Researcher: The target is a gamma-glutamylcyclotransferase family protein from Delphacidae. Every pose and binding outcome we discuss comes from a structure prediction model, not from a measurement.

Target sequence: MQFLFNNLLRFKLDTGKLSFVRMFSSQPSISNFTYVFVYGTLKKGEPNHFILEDSSNGYSKCLFEAKTKSKYPLIIGSPYNIPFMIDLKSTGFNVCGEVYVVDDKMLAVLDELEEHPNVYKRRKEDIIFKEGEKEKCFDDAWMYFYQLYSPEMLKLPMLESYSNARHHSPYVPRNMR

Starting binder sequence: MKPLTPEEKKAIAEQARARLAELIAAGSDNEQLLKDLMVLIFAADQGKLYAPSMDWKKILSQN

A model of the two together, with the target as the first chain:
Amino acid sequence: MQFLFNNLLRFKLDTGKLSFVRMFSSQPSISNFTYVFVYGTLKKGEPNHFILEDSSNGYSKCLFEAKTKSKYPLIIGSPYNIPFMIDLKSTGFNVCGEVYVVDDKMLAVLDELEEHPNVYKRRKEDIIFKEGEKEKCFDDAWMYFYQLYSPEMLKLPMLESYSNARHHSPYVPRNMR
Amino acid sequence: MKPLTPEEKKAIAEQARARLAELIAAGSDNEQLLKDLMVLIFAADQGKLYAPSMDWKKILSQN
């Protein structure tokens, strides 16, 4: 087994053709999974949640509700009433959200939605959640941070939690802009 | 909801593996359930499965 595998790997490297190895391998492709914290339109009951539920986009499943451990500004930006979590640590509130496990295909869909890395950049930051009465820290979830903020945006009301139903002017989907 | 003990996380992962093996052997075409079981094992093995996560009780009882 190990000797034959090493020879197949060598043949793959020498020829540069991965398709030959896949044609003779019975092992299925393994999806990579990762964790994402969502705080805006992707949350349950929010306008873009359907993207996470659409199996044609890939896999997603909700693990738990959570908050960011650090404070960040969460504001609603005009004219489309988009929630922005601004990349400015220690200002605003501990932002409420939800943690999902996603596969590589879904992560690529989310990166495209957020226009990562140009409009939002994702990084891993600590979140806190409760399991029963115990507070726990989770350090392995991606979060999307808005990069293109201005001083005027920092004067807008800062929120602990996004709710499209609560705002005077509702979120405007991309196909209606 | 009470926190999951390490023993309970291990038991959930073992039940998920057994159920996955049964469905594969039966030739199941329930791809959503197969993926849910794989992810349940993944999260539990990393120690990142918690009491409210993924409706794991529903996943383990699903046919």
């Amino acid at each position: 087994m190990q000797f034959l595998f090493n020879n197949l790997l060598r043949f793959k490297l020498d020829t540069g053709k991965l398709s030959f190895v896949r044609m003779f391998s019975s092992q299925p492709s393994i999806s990579n999974f990762t964790y994402v914290f969502v705080y805006g339109t992707l949350k349950k009951g929010e306008p873009n949640h359907f993207i996470l539920e659409d199996s044609s986009n890939g896999y997603s499943k909700c693990l738990f509700e959570a908050k960011t451990k650090s404070k960040y500004p969460l504001i609603i930006g005009s004219p489309y009433n988009i929630p922005f979590m601004i990349d400015l640590k220690s200002t605003g509130f501990n932002v409420c959200g939800e943690v999902y496990v996603v596969d590589d295909k879904m992560l690529a869909v989310l990166d495209e939605l957020e226009e990562h890395p140009n409009v939002y950049k994702r990084r891993k930051e600590d979140i806190i959640f409760k399991e029963g009465e115990k507070e726990k820290c989770f350090d392995d979830a991606w979060m999307y941070f808005y990069q293109l903020y201005s001083p005027e945006m920092l004067k807008l009301p800062m929120l602990e939690s996004y709710s499209n139903a609560r705002h005077h002017s509702p979120y405007v989907p991309r196909n209606m802009r | 909801m009470k926190p999951l003990t390490p023993e309970e996380k291990k038991a959930i992962a073992e039940q998920a593996r057994a159920r996955l093996a049964e469905l594969i052997a039966a030739g199941s075409d329930n791809e959503q359930l197969l993926k849910d079981l794989m992810v349940l094992i993944f999260a539990a093995d990393q120690g990142k499965l918690y009491a409210p996560s993924m409706d794991w009780k529903k996943i383990l009882s699903q046919n």

Researcher: The first trial puts histidine in place of Met1, in the loop at the binder's start. Is the interaction with the target likely to be reinforced?

Modeller: No, it is likely left about as it is. Neither version gives a pose firm enough to read contacts from, so I can't say what either side chain does at the interface. The best design so far is still the starting one, with Met1.

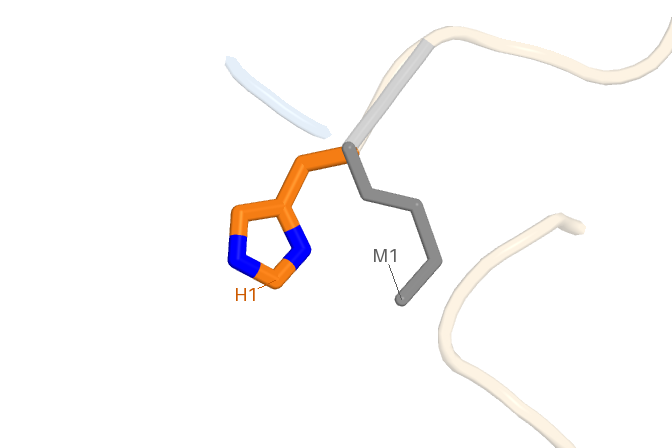
Close-up of histidine in place of Met1, with the old side chain gray, the new one orange and target residues blue, though none lies close enough to be drawn. Each close-up shows one of several predicted models, with close polar atoms joined by dashes; the text follows the consensus of the predictions, so the two can differ.

Researcher: Next is alanine in place of Val39, in the binder's second helix. Does this variant show enhanced predicted affinity over the best design so far?

Modeller: No, its predicted affinity is diminished. Alanine is the smaller hydrophobic side chain, so lost bulk is a possible reason. With no reliable pose before or after, though, the contacts can't confirm it. Val39 stays.

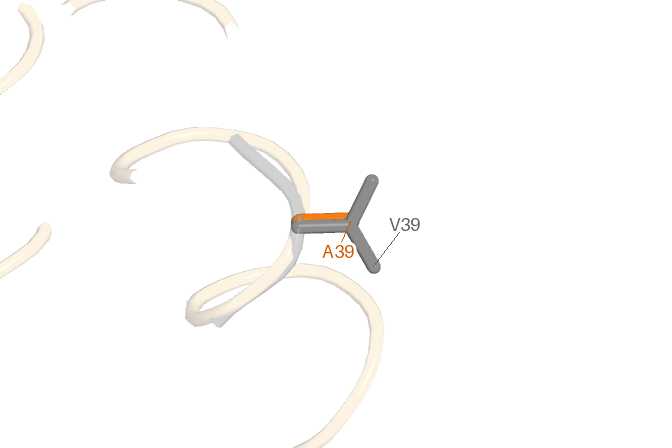
Close-up of alanine in place of Val39, with no target residue close enough to be drawn.

Researcher: Now glutamate in place of Gln32, also in the second helix. Does that reduce the binder's predicted affinity for the target?

Modeller: No, it raises it. Gln32 had no dependable contacts to describe, but Glu32 is modelled in a salt bridge with the target's Lys61. The likely reason is charge: glutamine is neutral, while glutamate is negative and suits a lysine. This change is carried forward, so the best design so far now has Glu32.

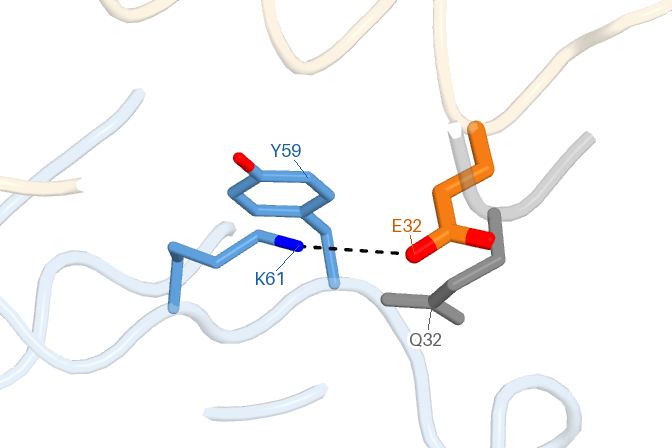
Close-up of glutamate in place of Gln32, with the target's Tyr59 and Lys61.

Researcher: What happens to predicted binding if we go with aspartate in place of Tyr50, in the loop after the second helix?

Modeller: It gets much weaker. Tyr50 rests against the target's Phe64, Phe129, Glu131, Lys136 and Phe138, a largely aromatic surface. With Asp50 the model no longer settles on a reliable pose. A small, charged side chain probably can't replace a broad aromatic ring among those phenylalanines. Tyr50 stays.

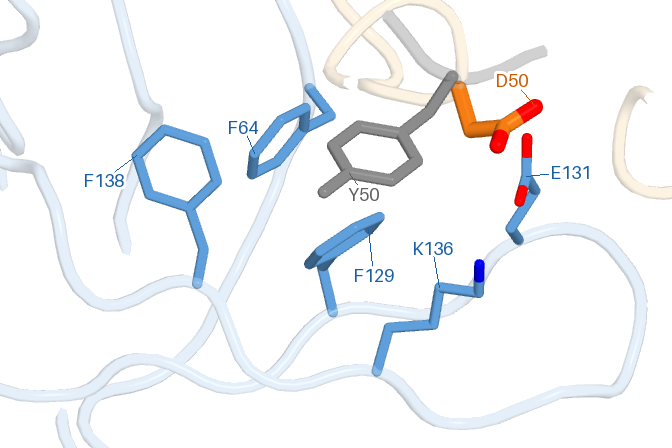
Close-up of aspartate in place of Tyr50, with the target's Phe64, Phe129, Glu131, Lys136 and Phe138.

Researcher: True or false: compared with the best design so far, leucine in place of Ile24, in the first helix, changes predicted binding very little?

Modeller: True. Ile24 touches the target's Phe20. In the variant the pose shifts, Leu24 sits against the target's Asn7 instead, and the binder's Met38 picks up contact with Phe20. The two side chains are hydrophobic and equal in size, which may be why so little changes overall. Ile24 stays.

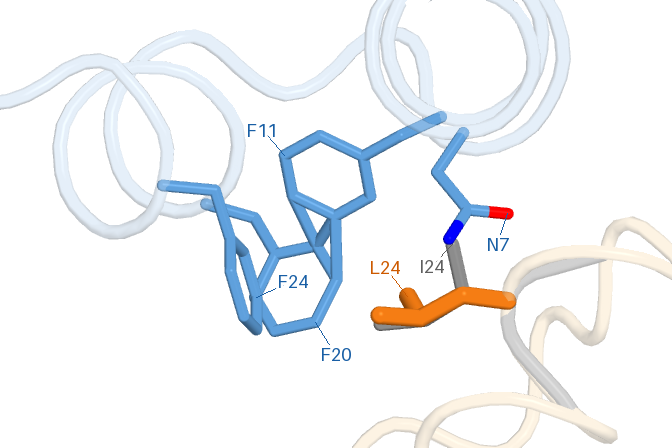
Close-up of leucine in place of Ile24, with the target's Asn7, Phe11, Phe20 and Phe24.

Researcher: Predict the outcome of serine in place of Trp56, in the third helix, on complex formation.

Modeller: Complex formation is predicted to be strongly disfavoured. The contacts don't explain it: Trp56 has no lasting contact with the target, and the serine variant has no reliable pose. Perhaps the large aromatic side chain supports the binder's own fold, but that is only an inference. Trp56 stays.

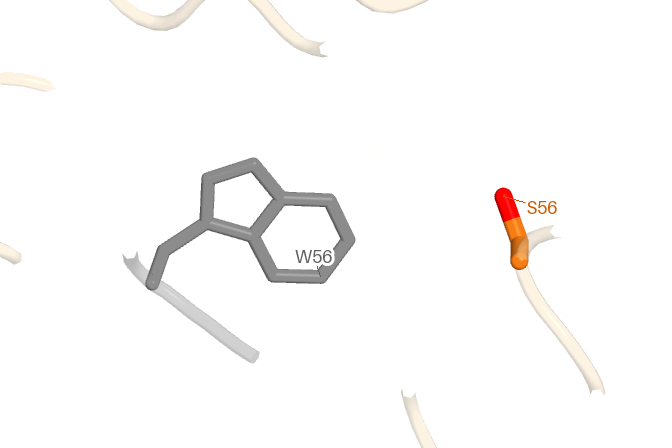
Close-up of serine in place of Trp56, with no target residue close enough to be drawn.

Researcher: Back to the second helix, with tyrosine in place of Asp36. Is the interaction likely to be reinforced?

Modeller: No, it is likely to be badly undermined. Asp36 is modelled with a hydrogen bond to the target's Tyr59 and a salt bridge with its Lys61. Tyr36 leaves no reliable pose. Tyrosine has no negative charge to offer the lysine, which probably matters here. Asp36 stays.

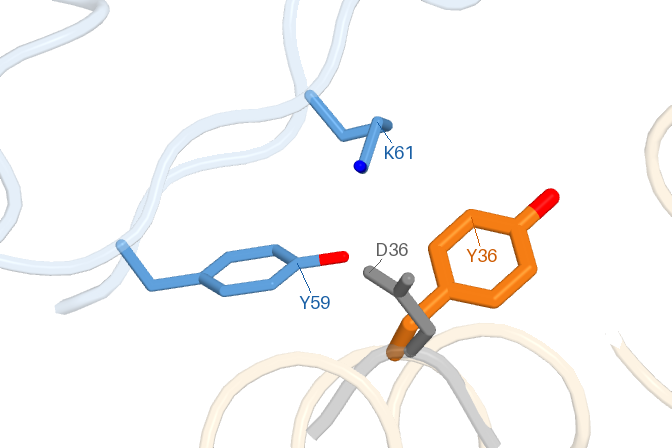
Close-up of tyrosine in place of Asp36, with the target's Tyr59 and Lys61.

Researcher: Glutamine in place of Asp36 would at least stay polar. Does that variant show enhanced predicted affinity over the best design so far?

Modeller: No, it is far lower. The aspartate's contacts with Tyr59 and Lys61 are again the ones at stake, and again no reliable pose replaces them. Glutamine can form hydrogen bonds but is neutral, so polarity alone seems not to be enough. Asp36 stays.

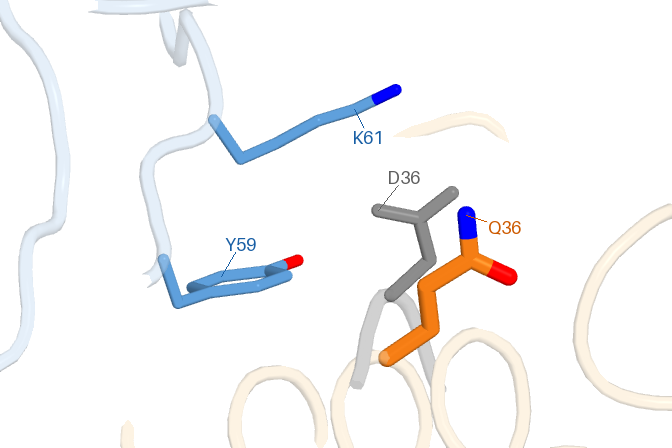
Close-up of glutamine in place of Asp36, with the target's Tyr59 and Lys61.

Researcher: And threonine in place of Asp36, which is smaller but still polar: does it reduce the predicted affinity?

Modeller: Yes, it reduces it, though less drastically than tyrosine or glutamine did. Threonine is also neutral, so the salt bridge with the target's Lys61 can't form, and the pose is again unreliable. The contacts don't show why this loss is the milder one. Asp36 stays.

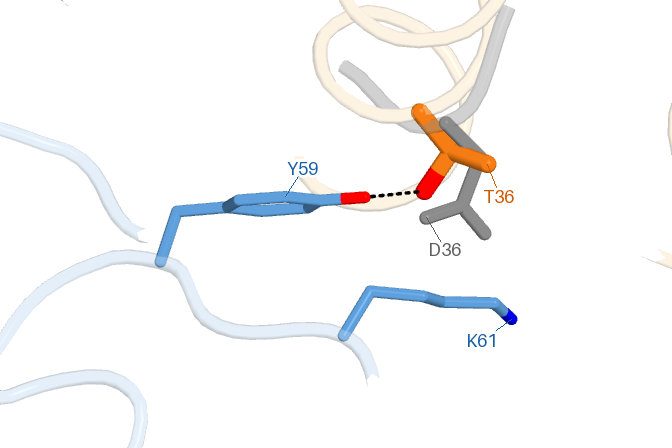
Close-up of threonine in place of Asp36, with the target's Tyr59 and Lys61.

Researcher: What happens to predicted binding with alanine in place of Tyr50, removing the ring without adding a charge?

Modeller: It gets weaker, though not by as much as with aspartate. Tyr50's contacts with Phe64, Phe129, Glu131, Lys136 and Phe138 have no dependable counterpart in the variant. Alanine is probably too small to cover that surface. Tyr50 stays.

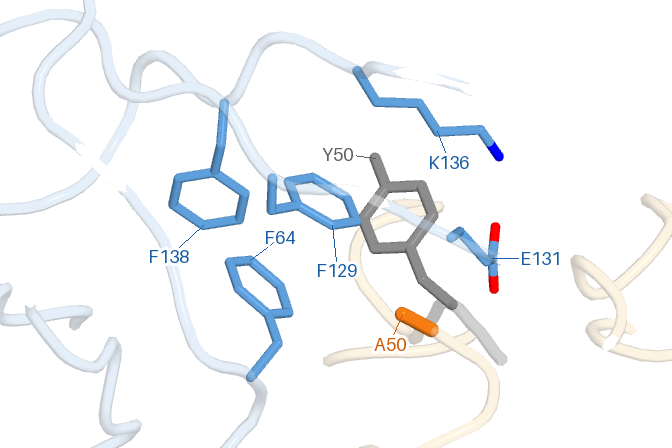
Close-up of alanine in place of Tyr50, with the target's Phe64, Phe129, Glu131, Lys136 and Phe138.

Researcher: True or false: glutamate in place of Met38, in the second helix, changes predicted binding very little?

Modeller: False; predicted binding improves by a large margin. Met38 lies against the target's Phe24 and Phe33, and Glu38 keeps only Phe33. Elsewhere, the binder's Lys35 gains a hydrogen bond to the target's Ser31. That new bond may help, but these contacts don't fully account for so large a gain. The best design so far now carries Glu32 and Glu38.

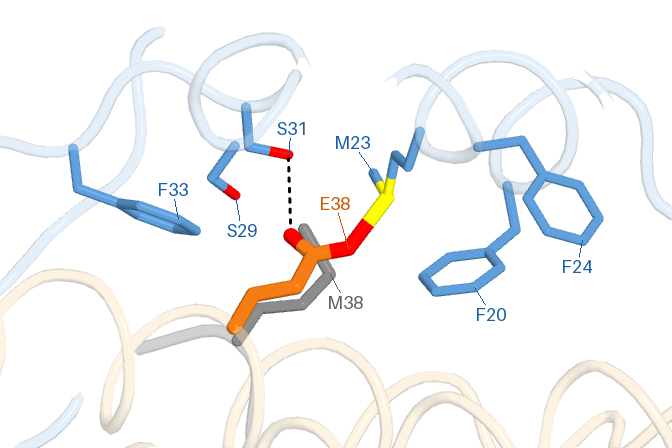
Close-up of glutamate in place of Met38, with the target's Phe20, Met23, Phe24, Ser29, Ser31 and Phe33.

Researcher: Predict the outcome of glutamine in place of Glu8, in the first helix, on complex formation.

Modeller: It is predicted to leave complex formation about the same. Neither side chain keeps a steady contact with the target, so losing the negative charge here probably costs nothing at the interface. Glu8 stays.

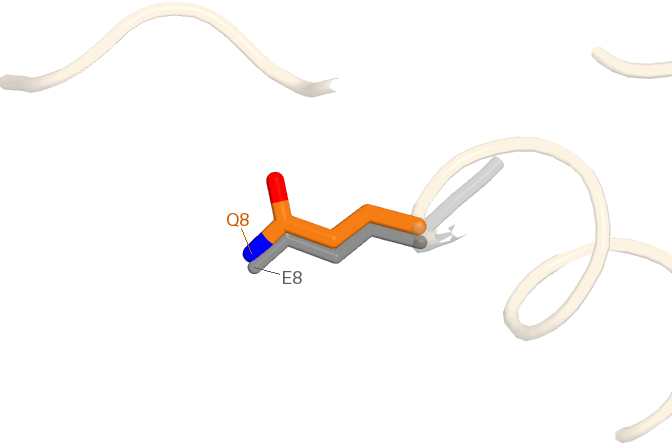
Close-up of glutamine in place of Glu8, with no target residue close enough to be drawn.

Researcher: Is the interaction likely to be reinforced by methionine in place of Ala43, in the second helix?

Modeller: Yes, likely reinforced. Ala43 only grazes the target's Tyr35, whereas Met43 lies against both Tyr35 and Leu63. A longer hydrophobic side chain probably covers more of that surface. Other contacts move too: the binder's Lys48 switches its salt bridge from the target's Asp140 to Asp139, Lys9 is no longer near the like-charged Lys136, and Tyr50 gives up Phe64. The best design so far now has Glu32, Glu38 and Met43.

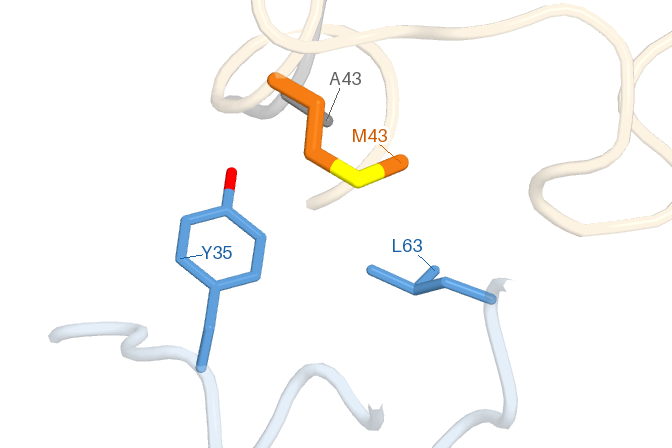
Close-up of methionine in place of Ala43, with the target's Tyr35 and Leu63.

Researcher: Does lysine in place of Leu34, in the second helix, show enhanced predicted affinity over the best design so far?

Modeller: No, it is comparable. Neither leucine nor lysine holds a steady contact with the target, so even a switch from hydrophobic to charged probably goes unnoticed at the interface. Leu34 stays.

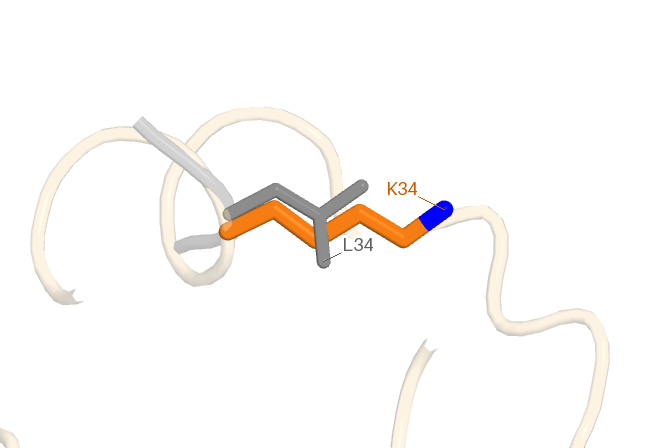
Close-up of lysine in place of Leu34, with no target residue close enough to be drawn.

Researcher: Does arginine in place of Lys57, in the third helix, reduce the predicted affinity?

Modeller: No, it leaves it about as it is. Both side chains are positively charged and neither has a steady contact with the target, which fits the flat result. Lys57 stays.

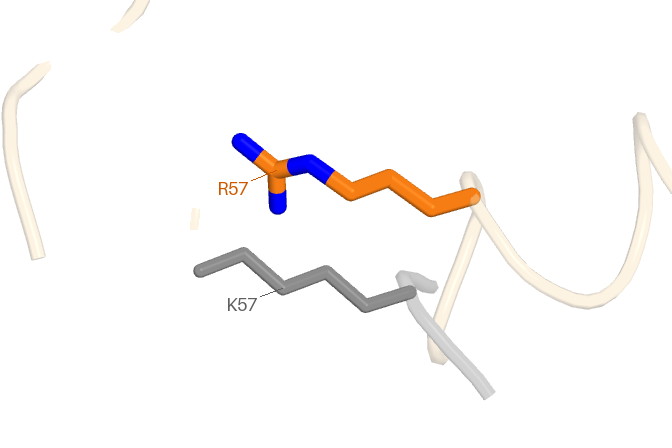
Close-up of arginine in place of Lys57, with no target residue close enough to be drawn.

Researcher: What happens to predicted binding with leucine in place of Lys48, in the loop after the second helix?

Modeller: It gets weaker. Lys48 lies against the target's Tyr35, Phe138 and Asp140 and forms a salt bridge with Asp139. Leu48 keeps Tyr35 and Phe138 and adds Phe64 and Phe129, but being uncharged it can't hold the salt bridge, a likely part of the cost. The pose also shifts, losing hydrogen bonds from the binder's Met1, Leu4 and Lys35, so the effect isn't purely local. Lys48 stays.

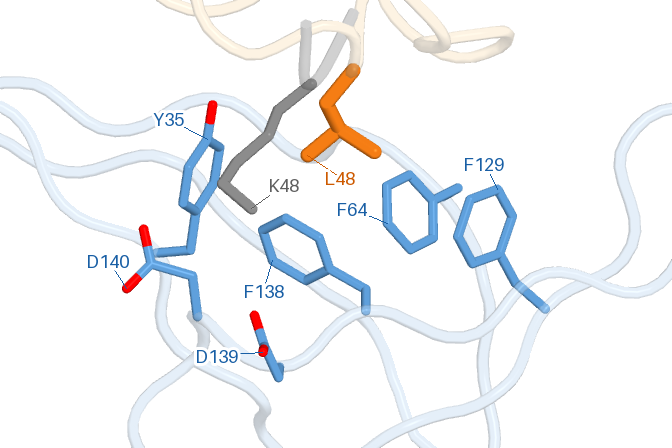
Close-up of leucine in place of Lys48, with the target's Tyr35, Phe64, Phe129, Phe138, Asp139 and Asp140.

Researcher: True or false: valine in place of Phe42, in the second helix, changes predicted binding very little?

Modeller: False; predicted binding deteriorates badly. Phe42 lies against the target's Phe33 and Tyr35, while Val42 reaches only Phe33, in a different overall pose. Valine is smaller and has no aromatic ring, so it probably fills this spot poorly. Phe42 stays.

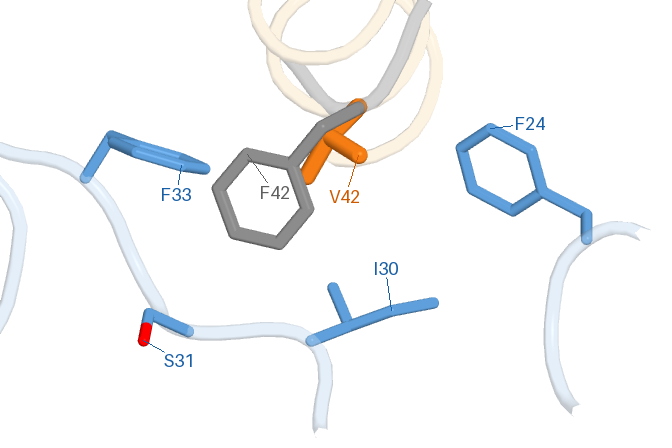
Close-up of valine in place of Phe42, with the target's Phe24, Ile30, Ser31 and Phe33.

Researcher: That was the last trial. Which design is the overall best?

Modeller: The one with Glu32, Glu38 and Met43. It is predicted to bind far better than the starting design, and its modelled interface is now a confident one.

Final binder sequence: MKPLTPEEKKAIAEQARARLAELIAAGSDNEELLKDLEVLIFMADQGKLYAPSMDWKKILSQN

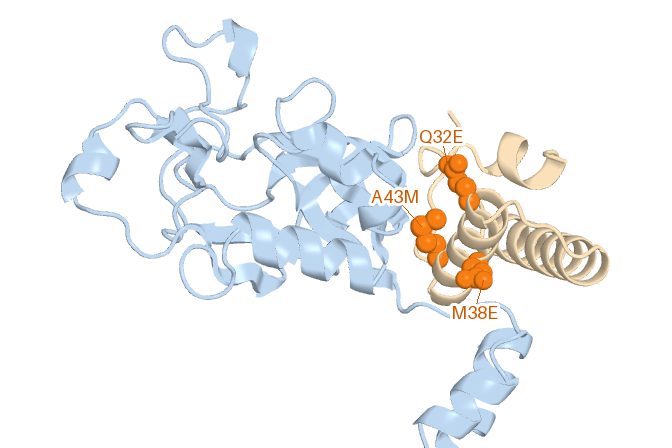
The whole final complex, with the target pale blue, the binder pale orange and the side chains that differ from the start as orange spheres.

Researcher: So what does this target want from a binder?

Modeller: The predictions favor negative charge facing the target's Lys61. Asp36 and Glu32 both supply it, and all three neutral replacements at position 36 do worse. They also favor a second helix with hydrophobic side chains of real size: Phe42 against Phe33 and Tyr35, Met43 against Tyr35 and Leu63, and Val39 against Phe33, Tyr59 and Val101. Trimming Phe42 or Val39 is predicted to hurt, though the Val39 trial gave no pose to explain why.

Researcher: And the loop after that helix?

Modeller: Tyr50 should stay a large aromatic, since it lies against Phe129, Glu131 and Phe138, and both small replacements lose ground. Lys48 should stay positive, facing Asp139 and Asp140; leucine's extra hydrophobic contacts don't make up for the change.

Researcher: What should a designer avoid or treat with caution?

Modeller: Avoid neutral side chains at position 36, small ones at 42 and 50, and serine at 56, even though Trp56 has no steady contact with the target. Glutamate at 38 is strongly favored, but for reasons only partly visible. The single swaps tried at positions 1, 8, 24, 34 and 57 made little predicted difference, so effort is better spent on the second helix and the loop that follows it.